# Varying a nanobody against a tRNA methyltransferase

A loop glutamate stands out in this site on tRNA (cytidine(34)-2'-O)-methyltransferase from Pseudomonadota: the starting nanobody meets it with a salt bridge, a hydrogen bond and close packing. All structures here are computed, and every effect on binding is a prediction rather than a measurement.

Target: MFDIVLVHPEIPPNTGNVIRLAANTGARLHLVEPLGFTLEDKQLKRAGLDYHDLATMQVHPSWPACRVALQGKPTYAFTSRAHQLYTDIRYGADDAFVFGAEAQGLPEKILGEFPAERRVRLPMRPGNRSLNLSNAVAIVVYEAWRQQGFR

Starting nanobody: QVQLVESGGGVVQPGRSLRLSCAASGFIFFISEMGWYRQAPGKQRELVASINGLGVLKNYADSVKGRFTISRDNSKNTMYLQMNSLKPEDTAVYYCARREIRLRRGEEPSYYWGQGTQVTVSS

A model of the two together, with the target as the first chain:
Amino acid sequence: MFDIVLVHPEIPPNTGNVIRLAANTGARLHLVEPLGFTLEDKQLKRAGLDYHDLATMQVHPSWPACRVALQGKPTYAFTSRAHQLYTDIRYGADDAFVFGAEAQGLPEKILGEFPAERRVRLPMRPGNRSLNLSNAVAIVVYEAWRQQGFR
Amino acid sequence: QVQLVESGGGVVQPGRSLRLSCAASGFIFFISEMGWYRQAPGKQRELVASINGLGVLKNYADSVKGRFTISRDNSKNTMYLQMNSLKPEDTAVYYCARREIRLRRGEEPSYYWGQGTQVTVSS
């Protein structure tokens, strides 16, 4: 079972897409506070989500609290500043994938906890800035799952 | 609408046990951090125990460690507090609490509270 971590997500539709992705792929989803939004029934209905889509989601008050929950799993941080491509990694069945906020990415304090071999990027054509958060998550999860034979 | 309803309080002799229940509704229970707080007469409300949404990460006040056990049943939207080896010092109103999601950096925790249930330990 993969774990997906969104650190300080800011934009509700992006998180809503990741919630649905996690439900469809059998991944656990972790949100690290502060969030740019609340998780109330009205906002869930507006995003087209139901309680089934949330079955494996957890909200953590801090990154250290989330890190405790991930203890013992290989964990990768995704950042445009990494040298390794997401396709160069040999993913395990239970790996964790950490993504930052839409505007600023991962805070430097959090990114600094990851050694270079645990920092990973998605490629883009020269001159482009960033991928949408939910697209980046989907690309990584499906590559890791492809390596597992979609089991 | 958020509702937290405590039950299971009462009057017991020292050394006995009680089990408190908190029935929850009006919010997404299984992702919510929950807790038990208590307030003795003339004292401030204090944390007794807290539990994360999965039920794996638990915290206890030093005064109750080894005697009290917090748990949750996410299929029933219910949180519990098993109180063993009760002492007169445990006499208080016990409150079920749900921690709110923090939206801003440095924001103090805020909570939704139940009505409370009285626990009295006396000989």

Numbering is sequential along each chain and follows no antibody scheme.

That glutamate, target Glu33, pairs with Arg99 in the nanobody's third binding loop, CDR3. Binder Ile101, Arg102 and Leu103 lie along the target loop from Glu33 to Leu39. In CDR1, Ile28, Phe30 and Ile31 cover a largely hydrophobic patch that includes target Tyr51, Leu54 and Met57, while CDR2 reaches target Gln58.

Each variant is made from the best design so far, called the parent, and compared with it.

## Gly53→Asp and Leu103→Asp

It seems that Gly53→Asp and Leu103→Asp, placed together in the parent, are unfavorable to predicted binding. In the parent, Gly53 in CDR2 only grazes target Gln58, while Leu103 rests against target Phe37 and Thr38. The variant cannot be placed on the target reliably. A carboxylate is probably a poor substitute for leucine beside an aromatic ring, but either change could be responsible. Neither is kept.

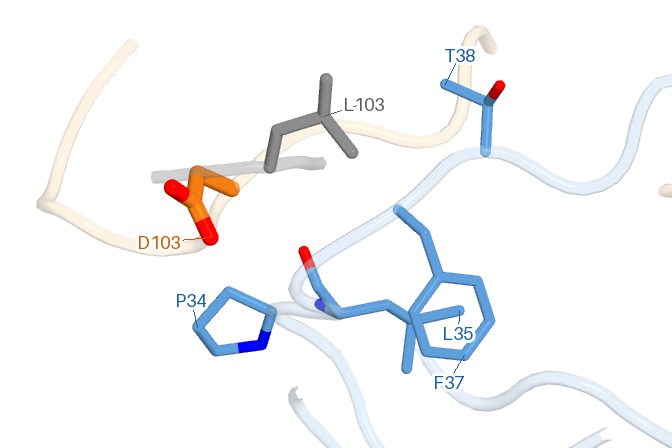
Leu103→Asp laid onto the parent's pose near target Phe37 and Thr38, with the old side chain gray, the new one orange and target residues blue. Dashes in these pictures mark polar contacts in a single prediction; the text goes by what most predictions agree on, which may be fewer bonds.

## Leu54→Asn

Under Leu54→Asn in the binder's CDR2, predicted affinity goes up. Both side chains lie against target Gln58, and binder Arg99 gains a contact with target Pro61. A small amide plausibly suits the polar glutamine better than a hydrocarbon does. This variant becomes the parent.

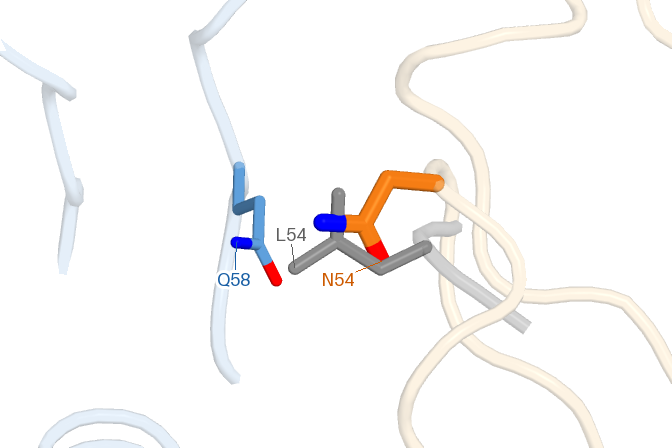
Binder Leu54→Asn beside target Gln58.

## Ile101→Thr

For Ile101→Thr, the computed consequence for complex formation is a large loss. This CDR3 isoleucine nestles among target Glu33, Leu35 and Leu39, and with threonine no dependable binding arrangement emerges. Being smaller and more polar, threonine probably covers the two leucines poorly. Ile101 stays.

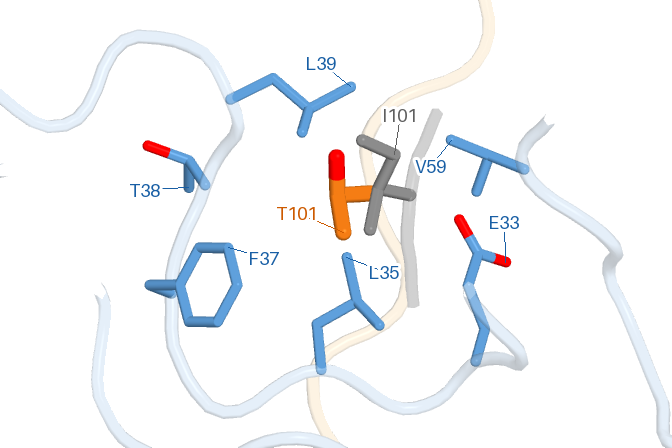
Ile101→Thr among target Glu33, Leu35, Leu39 and Val59.

## Arg102→Gly

Arg102→Gly appears strongly unfavorable to modelled binding. The arginine lies against target Glu33, makes backbone hydrogen bonds with Glu33 and Leu35, and also bonds to the backbone of target Pro61. The glycine variant's position is uncertain. Glycine could in principle keep the backbone bonds, but it removes the side chain and may loosen CDR3. The change is dropped.

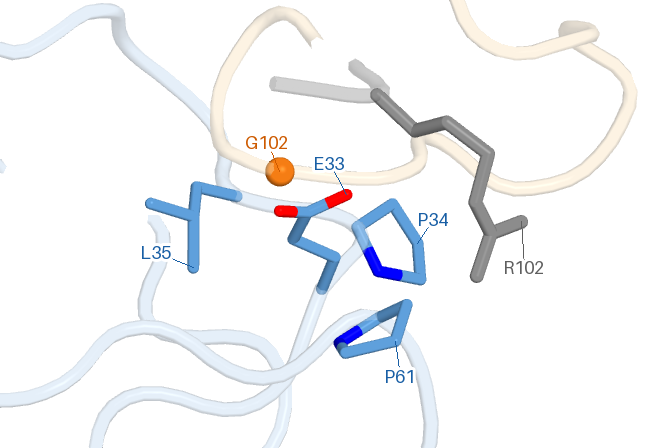
Arg102→Gly laid onto the parent's pose, with target Glu33, Pro34, Leu35 and Pro61.

## Arg102→Met

With Arg102→Met, expected affinity falls sharply. Again no reliable complex emerges. Methionine is long and flexible but lacks arginine's charge and side-chain hydrogen-bond donors, which suggests that length alone is insufficient near target Glu33 and Pro61. Arg102 stays.

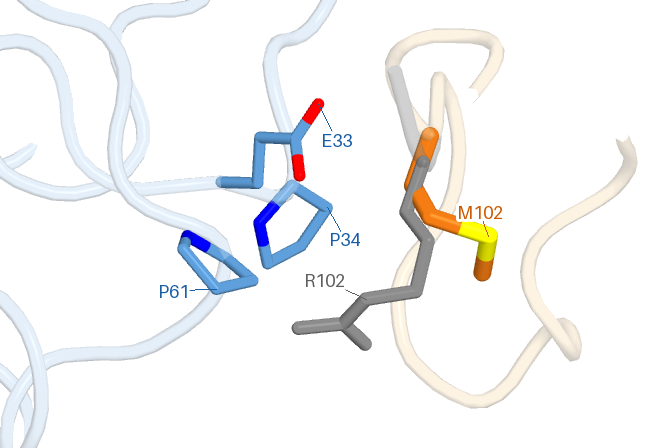
Arg102→Met near target Glu33, Pro34 and Pro61.

## Phe30→Arg and Arg102→Gly

Together, Phe30→Arg and Arg102→Gly bring a large predicted loss in complex formation. The parent's Phe30 leans on target Tyr51 and Leu54, whereas the variant has no trustworthy placement. Since Arg102→Gly is very damaging alone, this says little about arginine at position 30. Both changes are discarded.

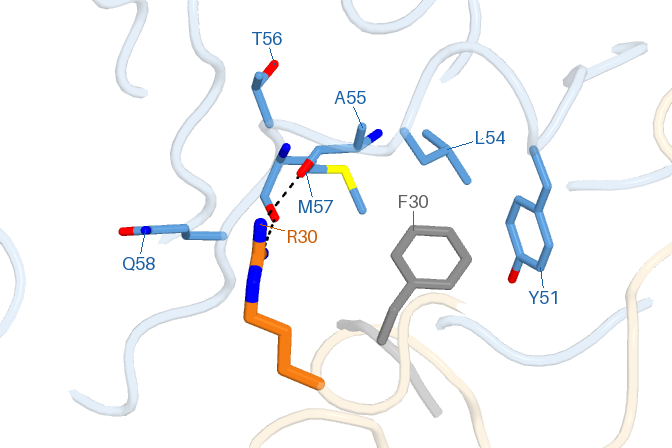
Phe30→Arg facing target Tyr51, Leu54 and Ala55.

## Glu33→Leu

Changing the binder's own Glu33, in CDR1, to leucine seems highly unfavorable to predicted binding. This glutamate only brushes target Pro61, and the variant cannot be positioned with confidence. So slight a contact does not explain the result, though the glutamate might help organize the binder's loops. The parent stands.

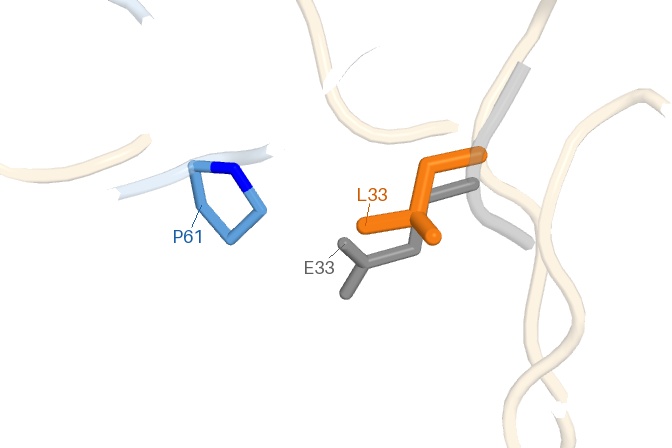
Binder Glu33→Leu near target Pro61.

## Phe30→Val and Glu100→Leu

Under Phe30→Val and Glu100→Leu, computed affinity rises. Val30 keeps the contact with target Tyr51 but gives up target Leu54, and nearby binder Ile28 now reaches target Asp41. Position 100, in CDR3, hardly meets target Glu33 before or after.

A smaller residue may let CDR1 settle differently, and removing a negative charge near a target glutamate may ease repulsion. The two effects cannot be separated, and both changes pass into the new parent.

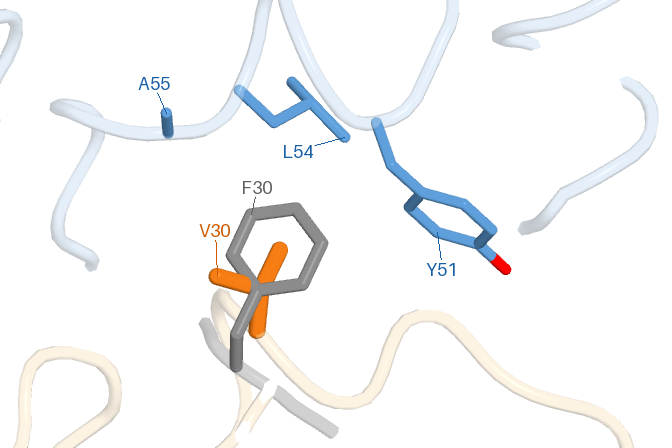
Phe30→Val beside target Tyr51, Leu54 and Ala55.

## Phe27→Asn

The modelled consequence of Phe27→Asn in CDR1 is a gain in binding. Phenylalanine only skims target Asp41, whereas asparagine makes a backbone hydrogen bond to it.

Elsewhere, binder Ile31 reaches target Leu54, binder Asn54 hydrogen-bonds to target Gln58, and binder Arg98 forms a salt bridge with target Glu40. Binder Leu103 loses target Thr38. Removing the bulky ring may allow a better overall fit. This variant becomes the parent.

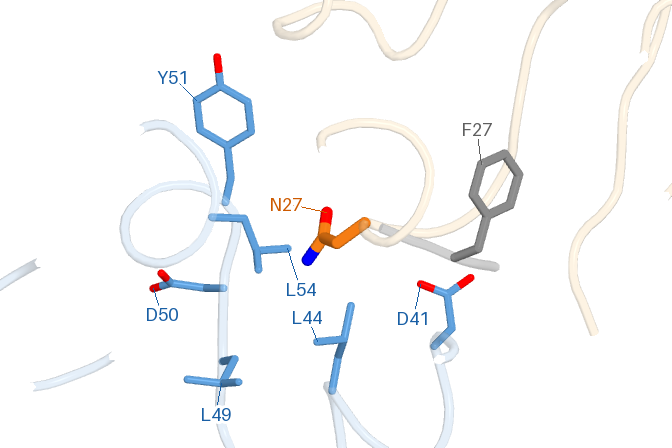
Phe27→Asn near target Asp41 and Leu44, with the earlier binder laid onto the new pose.

## Asn27→Thr

It seems that Asn27→Thr is of little consequence for predicted binding. Threonine keeps the backbone hydrogen bond to target Asp41, so either small polar side chain apparently allows the main chain to approach. The parent retains Asn27.

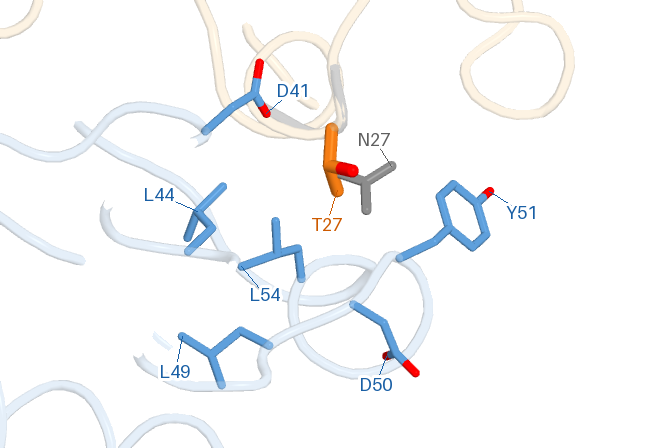
Asn27→Thr near target Asp41, Leu44 and Tyr51.

## Asn27→Phe and Arg105→Pro

Under Asn27→Phe and Arg105→Pro, predicted affinity drops steeply. Binder residues 27 and 28 both lose their backbone hydrogen bonds to target Asp41, and Ile28 shifts onto target Tyr51 and Leu54. In CDR3, Pro105 sits against target Pro34, which the arginine scarcely reaches.

The CDR1 shift fits the earlier comparison of phenylalanine with asparagine, but proline may add to the damage. Neither change is kept.

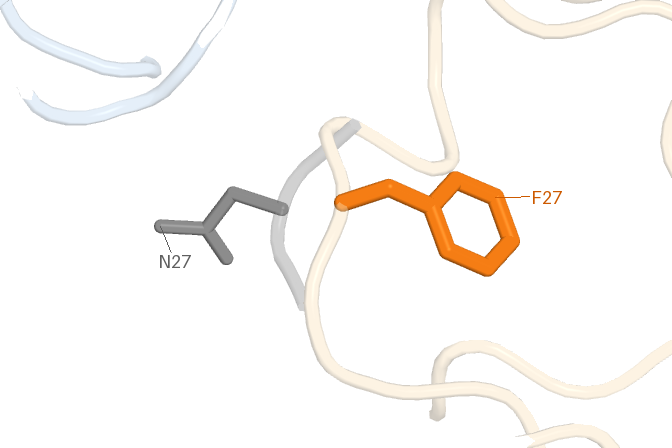
Asn27→Phe with the parent laid onto the new pose and no target residue near enough to draw.

## Ile31→Met

For Ile31→Met in CDR1, the expected result is a large loss of binding. Isoleucine contacts target Leu54, Met57 and Val59. Methionine keeps the first two but trades Val59 for Leu39, and binder Ile101 loses Val59 too. Both side chains are hydrophobic, so the compact, branched shape probably matters. Ile31 stays.

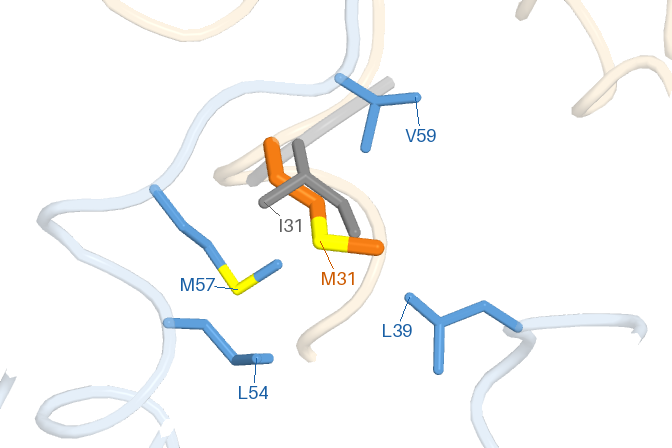
Ile31→Met among target Leu39, Leu54, Met57 and Val59.

## Asn54→Tyr

Placed in the parent, Asn54→Tyr looks strongly unfavorable to computed binding. Tyrosine spreads across target Arg28, Thr56, Met57 and Gln58 and bonds to the Thr56 backbone, but the hydrogen bond to Gln58 disappears. Asparagine outperforms both leucine and tyrosine, suggesting that a small polar partner is worth more here than broad coverage. Asn54 stays.

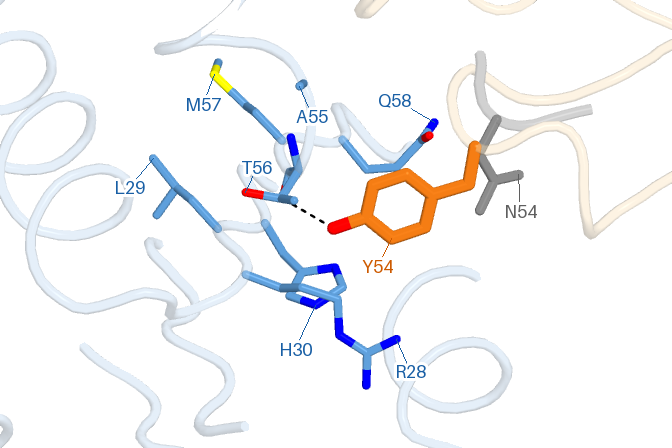
Asn54→Tyr with target Arg28, Thr56, Met57 and Gln58.

## Arg102→Pro

With Arg102→Pro, modelled affinity goes far down. Proline still touches target Glu33, but the hydrogen bonds to Glu33, Leu35 and Pro61 vanish. It lacks a backbone NH and, like glycine and methionine, arginine's charged tip, which together probably account for the loss. The parent is unchanged.

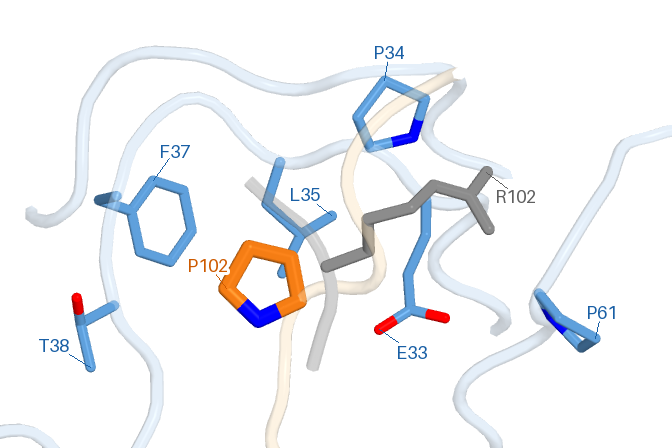
Arg102→Pro beside target Glu33, Leu35 and Pro61.

## Ile28→Tyr

Ile28→Tyr in CDR1 carries a large predicted loss in complex formation. Isoleucine fits against target Leu39, Glu40, Asp41 and Leu44, with a backbone hydrogen bond to Asp41. Tyrosine bonds to the Leu39 backbone and reaches target Leu54 but loses Asp41 and Leu44, while binder Ile101 loses target Val59. The ring may be too large for this niche. Ile28 stays.

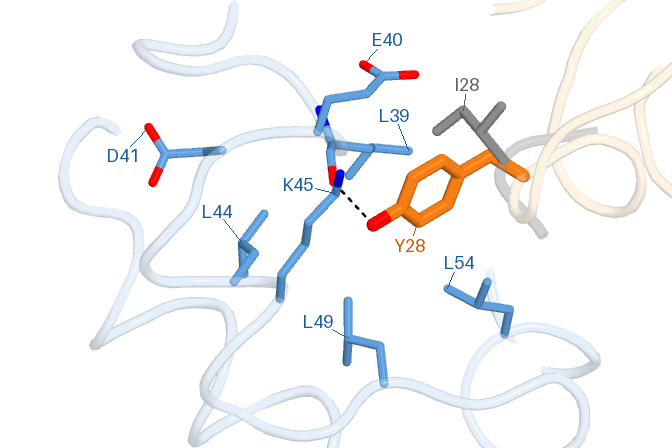
Ile28→Tyr among target Leu39, Glu40, Asp41, Leu44 and Leu54.

## The resulting design

The best design carries Phe27→Asn, Phe30→Val, Leu54→Asn and Glu100→Leu. It is predicted to bind far better than the start, and its interface is modelled with confidence.

Final nanobody: QVQLVESGGGVVQPGRSLRLSCAASGNIFVISEMGWYRQAPGKQRELVASINGNGVLKNYADSVKGRFTISRDNSKNTMYLQMNSLKPEDTAVYYCARRLIRLRRGEEPSYYWGQGTQVTVSS

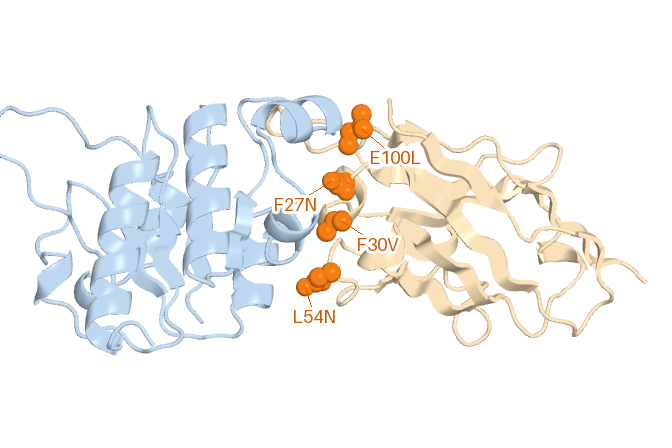
The whole final complex, with the target pale blue, the binder pale orange and side chains that differ from the start as orange spheres.

## What this target wants from a binder

In CDR3, the predictions favor hydrophobic Ile101 against target Leu35 and Leu39, and Arg102 for its hydrogen bonds around target Glu33. Binder Arg98 and Arg99 supply salt bridges and Leu103 covers target Phe37, although none of these three is varied alone.

In CDR1, they favor asparagine or threonine at 27, beside target Asp41, and branched isoleucines at 28 and 31. In CDR2, they favor a small amide at 54, facing target Gln58. Binder Val30 and Leu100 are supported only as a pair.

They disfavor replacing binder Arg102, putting threonine at 101 or leucine at 33, and introducing longer or bulkier side chains at 27, 28, 31 or 54, even when those reach new parts of the target.